Tuning an antibody interface against CKI1

The target is a portion of CKI1, a histidine kinase from Arabidopsis thaliana. Its site centres on a helix with a hydrophobic patch at one end and several lysines along its length, next to a short strand.

Target sequence: RVLVVDDNFISRKVATGKLKKMGVSEVEQCDSGKEALRLVTEGLTQREEQGSVDKLPFDYIFMDCQMPEMDGYEATREIRKVEKSYGVRTPIIAVSGHDPGSEEARETIQAGMDAFLDKSLNQLANVIREIESK

Starting antibody Fv: VH: QVQLVQSGAEVKKPGASVKVSCKASGYTFTWYTMHWVRQAPGQGLEWMGYINPSGGRTKYHQNFKDRVTMTRDTSISTAYMELSRLRSDDTAVYYCAREGFTGEYYVAFDIWGQGTTVTVSS VL: DIVMSQSPSSLSASVGDRVTITCKSSQSVLYSSDNKNYLAWYQQKPGKSPKLLIYWASTRESGVPDRFSGSGSGTDFTLTISSLQPEDFATYYCQQWYNAWTFGQGTKLEIK

Co-folded model of the target and the binder:
Amino acid sequence: RVLVVDDNFISRKVATGKLKKMGVSEVEQCDSGKEALRLVTEGLTQREEQGSVDKLPFDYIFMDCQMPEMDGYEATREIRKVEKSYGVRTPIIAVSGHDPGSEEARETIQAGMDAFLDKSLNQLANVIREIESK
Amino acid sequence: QVQLVQSGAEVKKPGASVKVSCKASGYTFTWYTMHWVRQAPGQGLEWMGYINPSGGRTKYHQNFKDRVTMTRDTSISTAYMELSRLRSDDTAVYYCAREGFTGEYYVAFDIWGQGTTVTVSS
Amino acid sequence: DIVMSQSPSSLSASVGDRVTITCKSSQSVLYSSDNKNYLAWYQQKPGKSPKLLIYWASTRESGVPDRFSGSGSGTDFTLTISSLQPEDFATYYCQQWYNAWTFGQGTKLEIK
Repeated sequence: RVLVVDDNFISRKVATGKLKKMGVSEVEQCDSGKEALRLVTEGLTQREEQGSVDKLPFDYIFMDCQMPEMDGYEATREIRKVEKSYGVRTPIIAVSGHDPGSEEARETIQAGMDAFLDKSLNQLANVIREIESK
Repeated sequence: QVQLVQSGAEVKKPGASVKVSCKASGYTFTWYTMHWVRQAPGQGLEWMGYINPSGGRTKYHQNFKDRVTMTRDTSISTAYMELSRLRSDDTAVYYCAREGFTGEYYVAFDIWGQGTTVTVSS
Repeated sequence: DIVMSQSPSSLSASVGDRVTITCKSSQSVLYSSDNKNYLAWYQQKPGKSPKLLIYWASTRESGVPDRFSGSGSGTDFTLTISSLQPEDFATYYCQQWYNAWTFGQGTKLEIK
């Protein structure tokens, strides 16, 4: 199960289609960092109540970096805070409309994101494959 | 053969509810998003909302969000649209429509049901 | 919502005529990341459900005759029927799916 987080409708829709091409059967979407944080928090709470603390609400999160109010970096930092209480770590992939500069690469790492992906999504399969090889 | 077959015409009074069914065949029901579109007599097409059959997730147009409920039963490959608190201006043909999927991209609505006429009159 | 405006609202034409129908969107439906226009055209005959003709502004759906073509980009789009046939009398709708799903008001094509 995958979560796509992007405030842009078509960006989410295009990402969902490419994930389905790769064989991802369940793709959930949301349009803000705050909603992403809520969905992860609720999913962890429900799994704790059901005794399934070793299962993640999402196998991957694709987090757009630039969103109004709570951007992708802030959302990731807040998610990591919540996950620490549960002892889990969801793979979070940064998504951006251009190649990262040194500052963006540093912020990606500092926020706790696990990989970077351009919005063209040309490297989607490679990024997933790399994460799963670990 | 890929097709969507809808339930028959309905005549309702103001304030009642109607539930229209849409049975899919010839394709994997859970792989394609199902949309609902209505058309009042002599008017254009109005998008109402969708349901994702695999998870049951819905999104409704603002104009209908308080009165419409979209559901599905995956065991019989059937989607449902229920519209409550009917008014005379809800008289329309209601269509289910499958959102096309090329294997990578979602495109338009490639398969439509035959339509269900709902008449709301006092 | 993205508003889709079609013109003309109706037209009359003879078999064999070249017909053009325009569709304008209130904002661009061209997605810069893939360079695709998220615009489709439908045909609807009286008493029938709509039928998809064209998507991505210019790609014909399977089984659609070559006389139907789409063009345009961004906000301005055209459906052309190069040689009108008797079976082409219908109402034609454009639709965008760049941001949600909205339809133009339709263009009714009648035979003279």

H: and L: mark the binder's heavy and light chains, and unprefixed residues belong to the target. Numbering runs sequentially along each chain. All structures and outcomes here are computed predictions, untested by experiment. Each trial edits the best design so far, called the reference.

Trial 1 changes H:tryptophan 31 to aspartate and H:threonine 33 to tyrosine in CDR-H1, and L:alanine 100 to valine in CDR-L3. Predicted binding is better than that of the start, making this the reference. H:Tyr33 reaches Gln29 with a hydrogen bond, where the shorter threonine has no lasting contact. H:Asp31 loses the tryptophan's backbone hydrogen bond to Lys20, L:Val100 only grazes Phe9 as alanine does, and L:Tyr31 stops resting against Ser11. The new bond may help, as may an acid near a basic helix, but no edit can take sole credit.

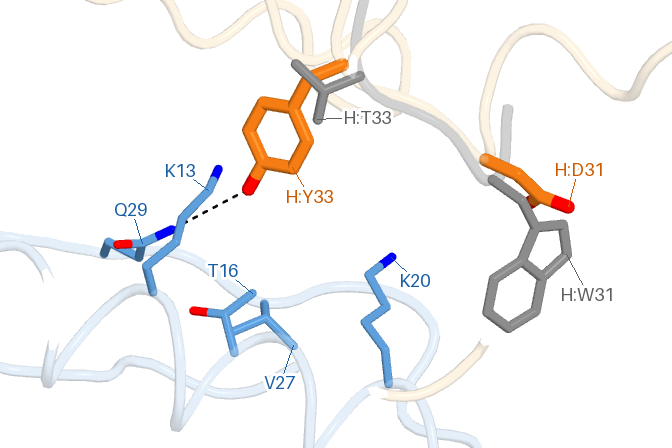
H:threonine 33 to tyrosine and H:tryptophan 31 to aspartate with Lys20 and Gln29, showing old side chains in gray, new ones in orange and target residues in blue. Here and below, any dashes link polar atoms that lie close in one sampled model; some don't hold up in repeat predictions, and the text doesn't count them.

Trial 2 changes H:glycine 103 to asparagine in CDR-H3 and reverts H:tyrosine 33 to threonine and L:valine 100 to alanine. Modelling places it far below the reference. H:Gly103 just brushes Gly17 and Lys21, so a side chain may crowd the helix or strain the loop. The tyrosine that bonds to Gln29 is also gone. The variant has no reliable placement, leaving the cause uncertain.

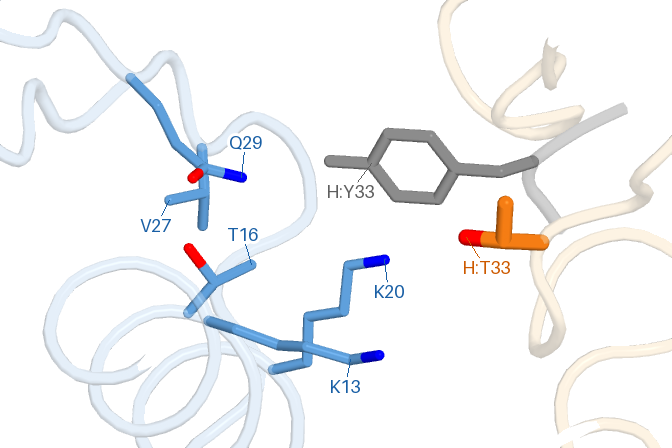
H:tyrosine 33 to threonine, with Lys13, Thr16 and Gln29.

Trial 3 combines the same two reversions with H:tyrosine 106 to histidine in CDR-H3. Expected affinity falls sharply relative to the reference. H:Tyr106 lies across Lys13, Thr16 and Gly17, a surface that the smaller, more polar histidine may cover poorly. The new contacts are uncertain, and the reversions could share the blame.

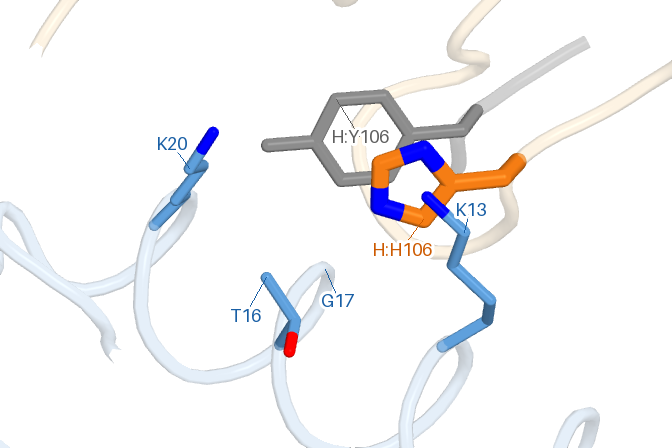
H:tyrosine 106 to histidine, with Lys13, Thr16 and Gly17.

Trial 4 pairs those reversions with H:glutamate 104 to asparagine in CDR-H3. Computed binding is far worse than the reference's. H:Glu104 forms salt bridges with Lys18 and Lys21, which a neutral amide cannot replace. Lost charge is a plausible cause, but no dependable complex emerges, and the reversions again prevent a clean comparison.

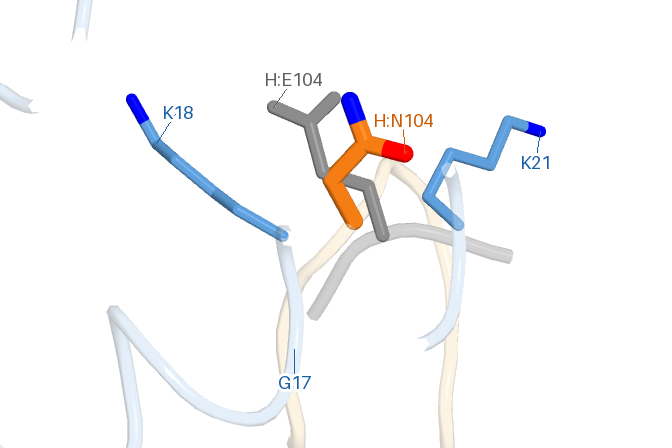
H:glutamate 104 to asparagine, with Lys18 and Lys21.

Trial 5 changes H:glutamate 99 to tryptophan and H:phenylalanine 101 to isoleucine, both in CDR-H3. The prediction puts it far below the reference. The glutamate pairs with Lys13, and the phenylalanine ring rests against Gly17 and Lys20. Removing both a charge and a flat packing surface may explain why the variant cannot be placed convincingly.

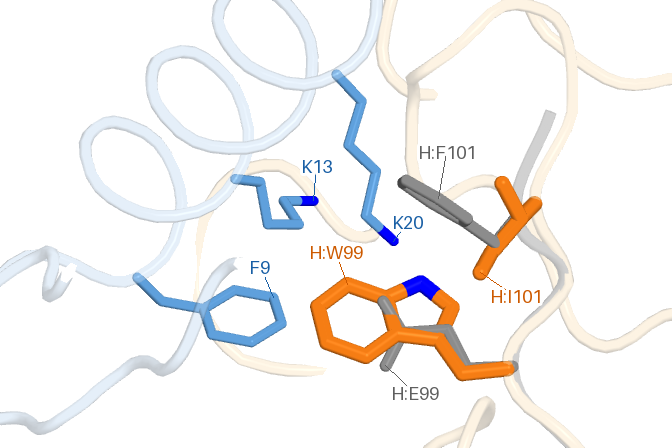
H:glutamate 99 to tryptophan and H:phenylalanine 101 to isoleucine with Phe9, Lys13 and Lys20, the old binder overlaid on the new pose.

Trial 6 changes only L:asparagine 99 to tryptophan in CDR-L3. Predicted affinity drops steeply from the reference. L:Asn99 merely skims Phe9, so lost contacts do not explain this, and the new arrangement is unreliable. A bulky indole may not fit this part of the loop.

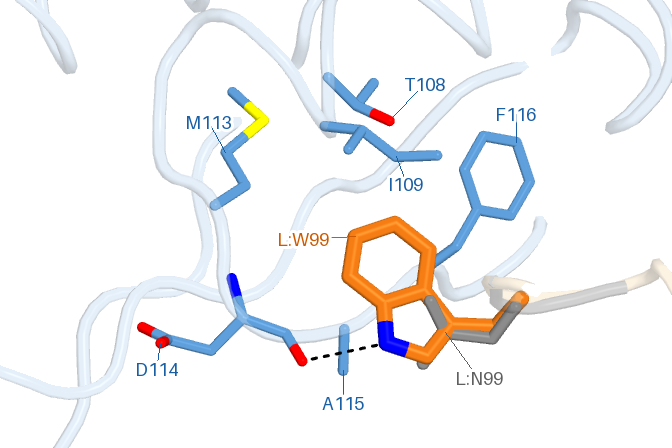
L:asparagine 99 to tryptophan with Thr108, Ile109, Met113 and Phe116, the old binder overlaid on the new pose.

Trial 7 changes H:phenylalanine 101 to tyrosine and L:asparagine 99 to aspartate. Modelled binding is better than the reference's, and both edits carry forward. H:Tyr101 keeps the ring against Gly17 and Lys20 and adds hydrogen bonds to the backbone of Gly17 and Lys21. L:Asp99, like asparagine, hardly meets Phe9. Elsewhere, H:Glu104 gains a backbone-to-backbone hydrogen bond with Lys18, while H:Tyr33 loses its bond to Gln29. The added hydroxyl is an appealing explanation, though the aspartate may contribute.

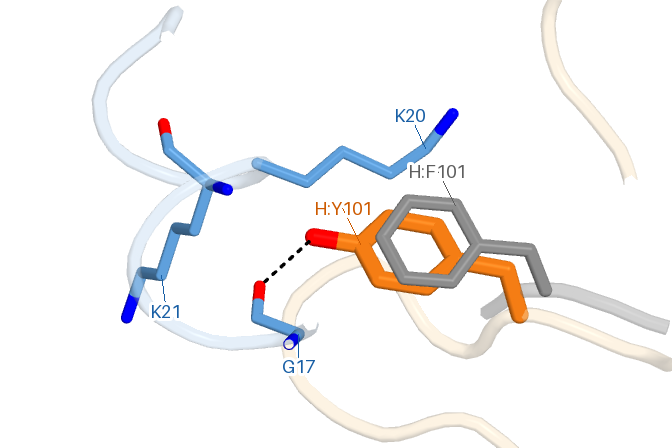
H:phenylalanine 101 to tyrosine, with Gly17, Lys20 and Lys21.

Trial 8 changes H:tyrosine 106 to glutamine and reverts L:aspartate 99 to asparagine. It is predicted to rank far below the reference. A flexible amide replaces the ring covering Lys13, Thr16 and Gly17, and no trustworthy pose results. Together with trial 3, this suggests that the broad tyrosine ring matters, although neither trial isolates it.

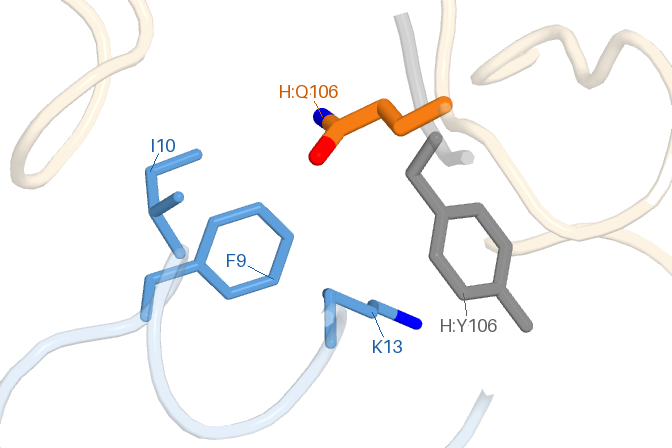
H:tyrosine 106 to glutamine with Phe9, Ile10 and Lys13, the old binder overlaid on the new pose.

Trial 9 changes L:aspartate 99 to valine. Expected affinity decreases slightly, so the reference stands. Both residues only brush Phe9. The contacts offer no explanation, though this position may prefer a polar side chain.

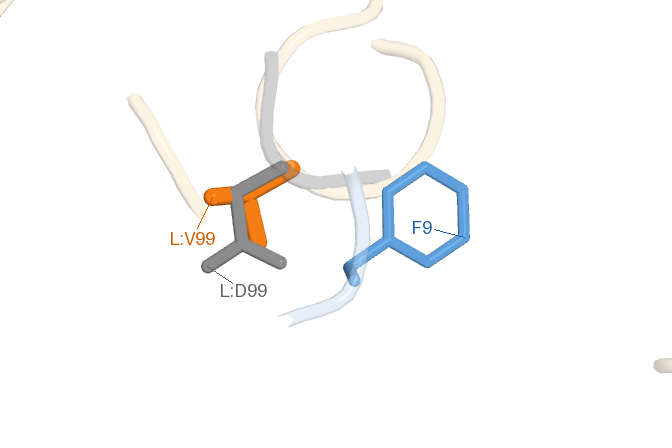
L:aspartate 99 to valine, with Phe9.

Trial 10 changes H:arginine 57 to glutamine in CDR-H2. Predicted binding is far worse than the reference's. H:Arg57 lies against Glu28 on the strand and forms a salt bridge with it, despite the like charge of Arg1 nearby. With glutamine, the binder's placement becomes uncertain. This lone edit suggests that the salt bridge is worth much more than any relief from repulsion.

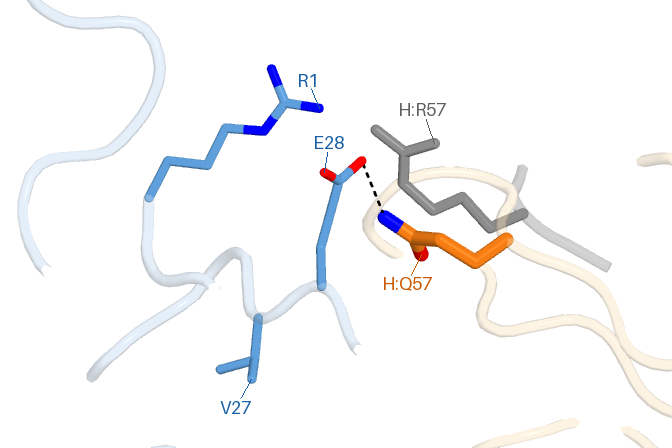
H:arginine 57 to glutamine, with Arg1, Val27 and Glu28.

Trial 11 changes L:tryptophan 101 to leucine in CDR-L3. Modelling places it about level with the reference, and the edit is not kept. Leucine gives up the packing against Phe9, and H:Glu104 loses its backbone bond to Lys18. Meanwhile H:Tyr33 settles against Lys13, and L:Tyr98 gains hydrogen bonds to Asn8 and the Ile10 backbone. These gains may offset the losses.

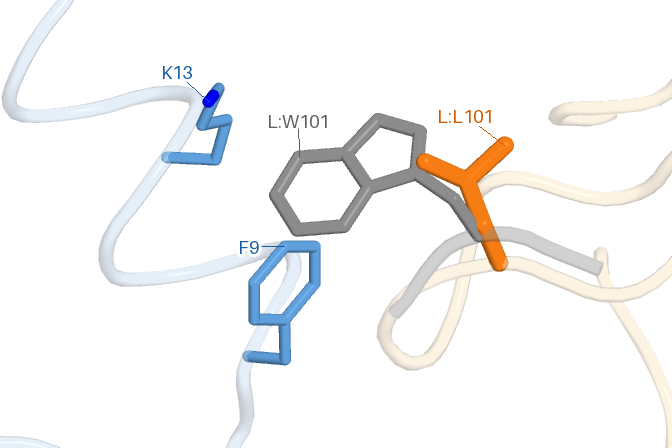
L:tryptophan 101 to leucine, with Phe9 and Lys13.

Trial 12 changes H:glutamate 99 to aspartate and reverts L:aspartate 99 to asparagine. Computed affinity decreases greatly relative to the reference. H:Asp99 keeps the charge but is one methylene shorter, so it may fail to reach Lys13. The predicted complex is too uncertain to confirm that, and the light chain reversion may also count.

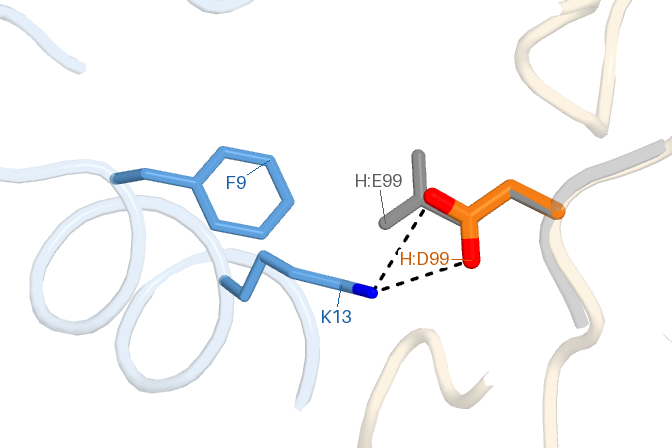
H:glutamate 99 to aspartate with Phe9 and Lys13, the old binder overlaid on the new pose.

Trial 13 changes L:tryptophan 101 to tyrosine. Predicted binding improves, and this becomes the reference. Tyrosine preserves the packing against Phe9 and adds a hydrogen bond to Lys13. It probably suits this boundary between hydrophobic and charged surface because it serves both, which neither tryptophan nor leucine does here.

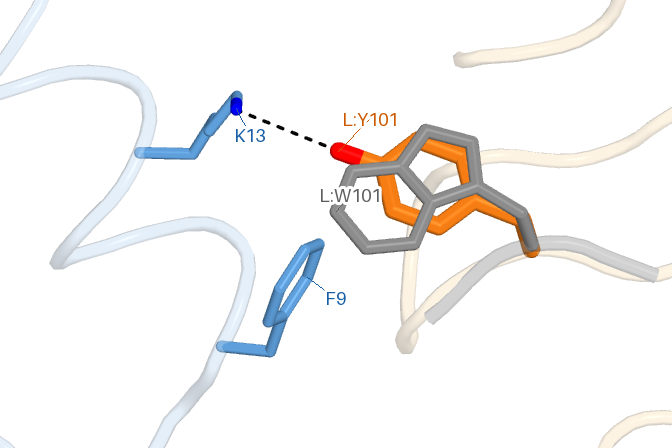
L:tryptophan 101 to tyrosine, with Phe9 and Lys13.

Trial 14 changes L:aspartate 99 to leucine. The prediction ranks it below the reference. Contact with Phe9 stays marginal, but the heavy chain's contacts shift. H:Tyr33 bonds to Gln29, H:Ser54 bonds to Glu26 and the Ser25 backbone, and H:Lys59 is no longer close to Arg12. However, Lys20 loses both its packing with H:Tyr101 and a backbone hydrogen bond that H:Asp31 makes in the reference. Those losses may outweigh the gains, though their link to the edit is unclear.

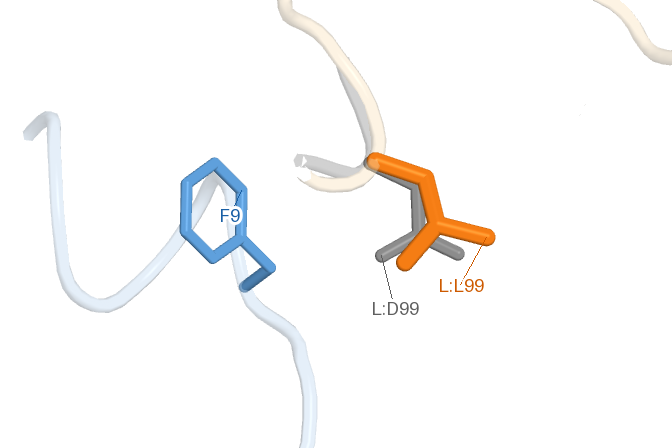
L:aspartate 99 to leucine, with Phe9.

The best design is that of trial 13, with a confidently modelled interface and far better predicted binding than the start. It carries H:Asp31, H:Tyr33, H:Tyr101, L:Asp99, L:Val100 and L:Tyr101.

Final sequence: VH: QVQLVQSGAEVKKPGASVKVSCKASGYTFTDYYMHWVRQAPGQGLEWMGYINPSGGRTKYHQNFKDRVTMTRDTSISTAYMELSRLRSDDTAVYYCAREGYTGEYYVAFDIWGQGTTVTVSS VL: DIVMSQSPSSLSASVGDRVTITCKSSQSVLYSSDNKNYLAWYQQKPGKSPKLLIYWASTRESGVPDRFSGSGSGTDFTLTISSLQPEDFATYYCQQWYDVYTFGQGTKLEIK

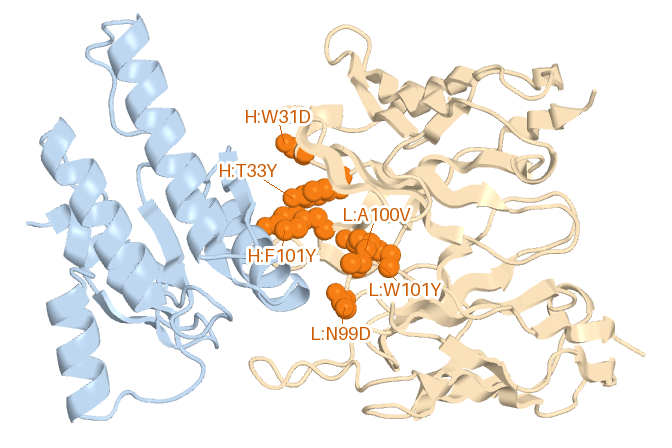
The final complex, with the target in pale blue, the binder in pale orange and side chains that differ from the start as orange spheres.

Against this target, the predictions favor matched charges with enough reach: H:Arg57 for Glu28, H:Glu99 for Lys13, and H:Glu104 for Lys18 and Lys21. Of these, only the arginine is tested alone. They also favor aromatic rings along the helix, with H:Tyr106 covering its middle and H:Tyr101 and L:Tyr101 combining packing with hydrogen bonds. The unedited L:Tyr31, L:Tyr38 and L:Tyr98 surround Ile10, while H:Tyr105 engages Lys18.

The predictions argue against neutralizing or shortening those charged side chains, shrinking H:Tyr106 and, more tentatively, enlarging H:Gly103. At L:99 they favor a small polar residue such as aspartate, with hydrophobic replacements costing more as they grow, even though the position hardly contacts the target.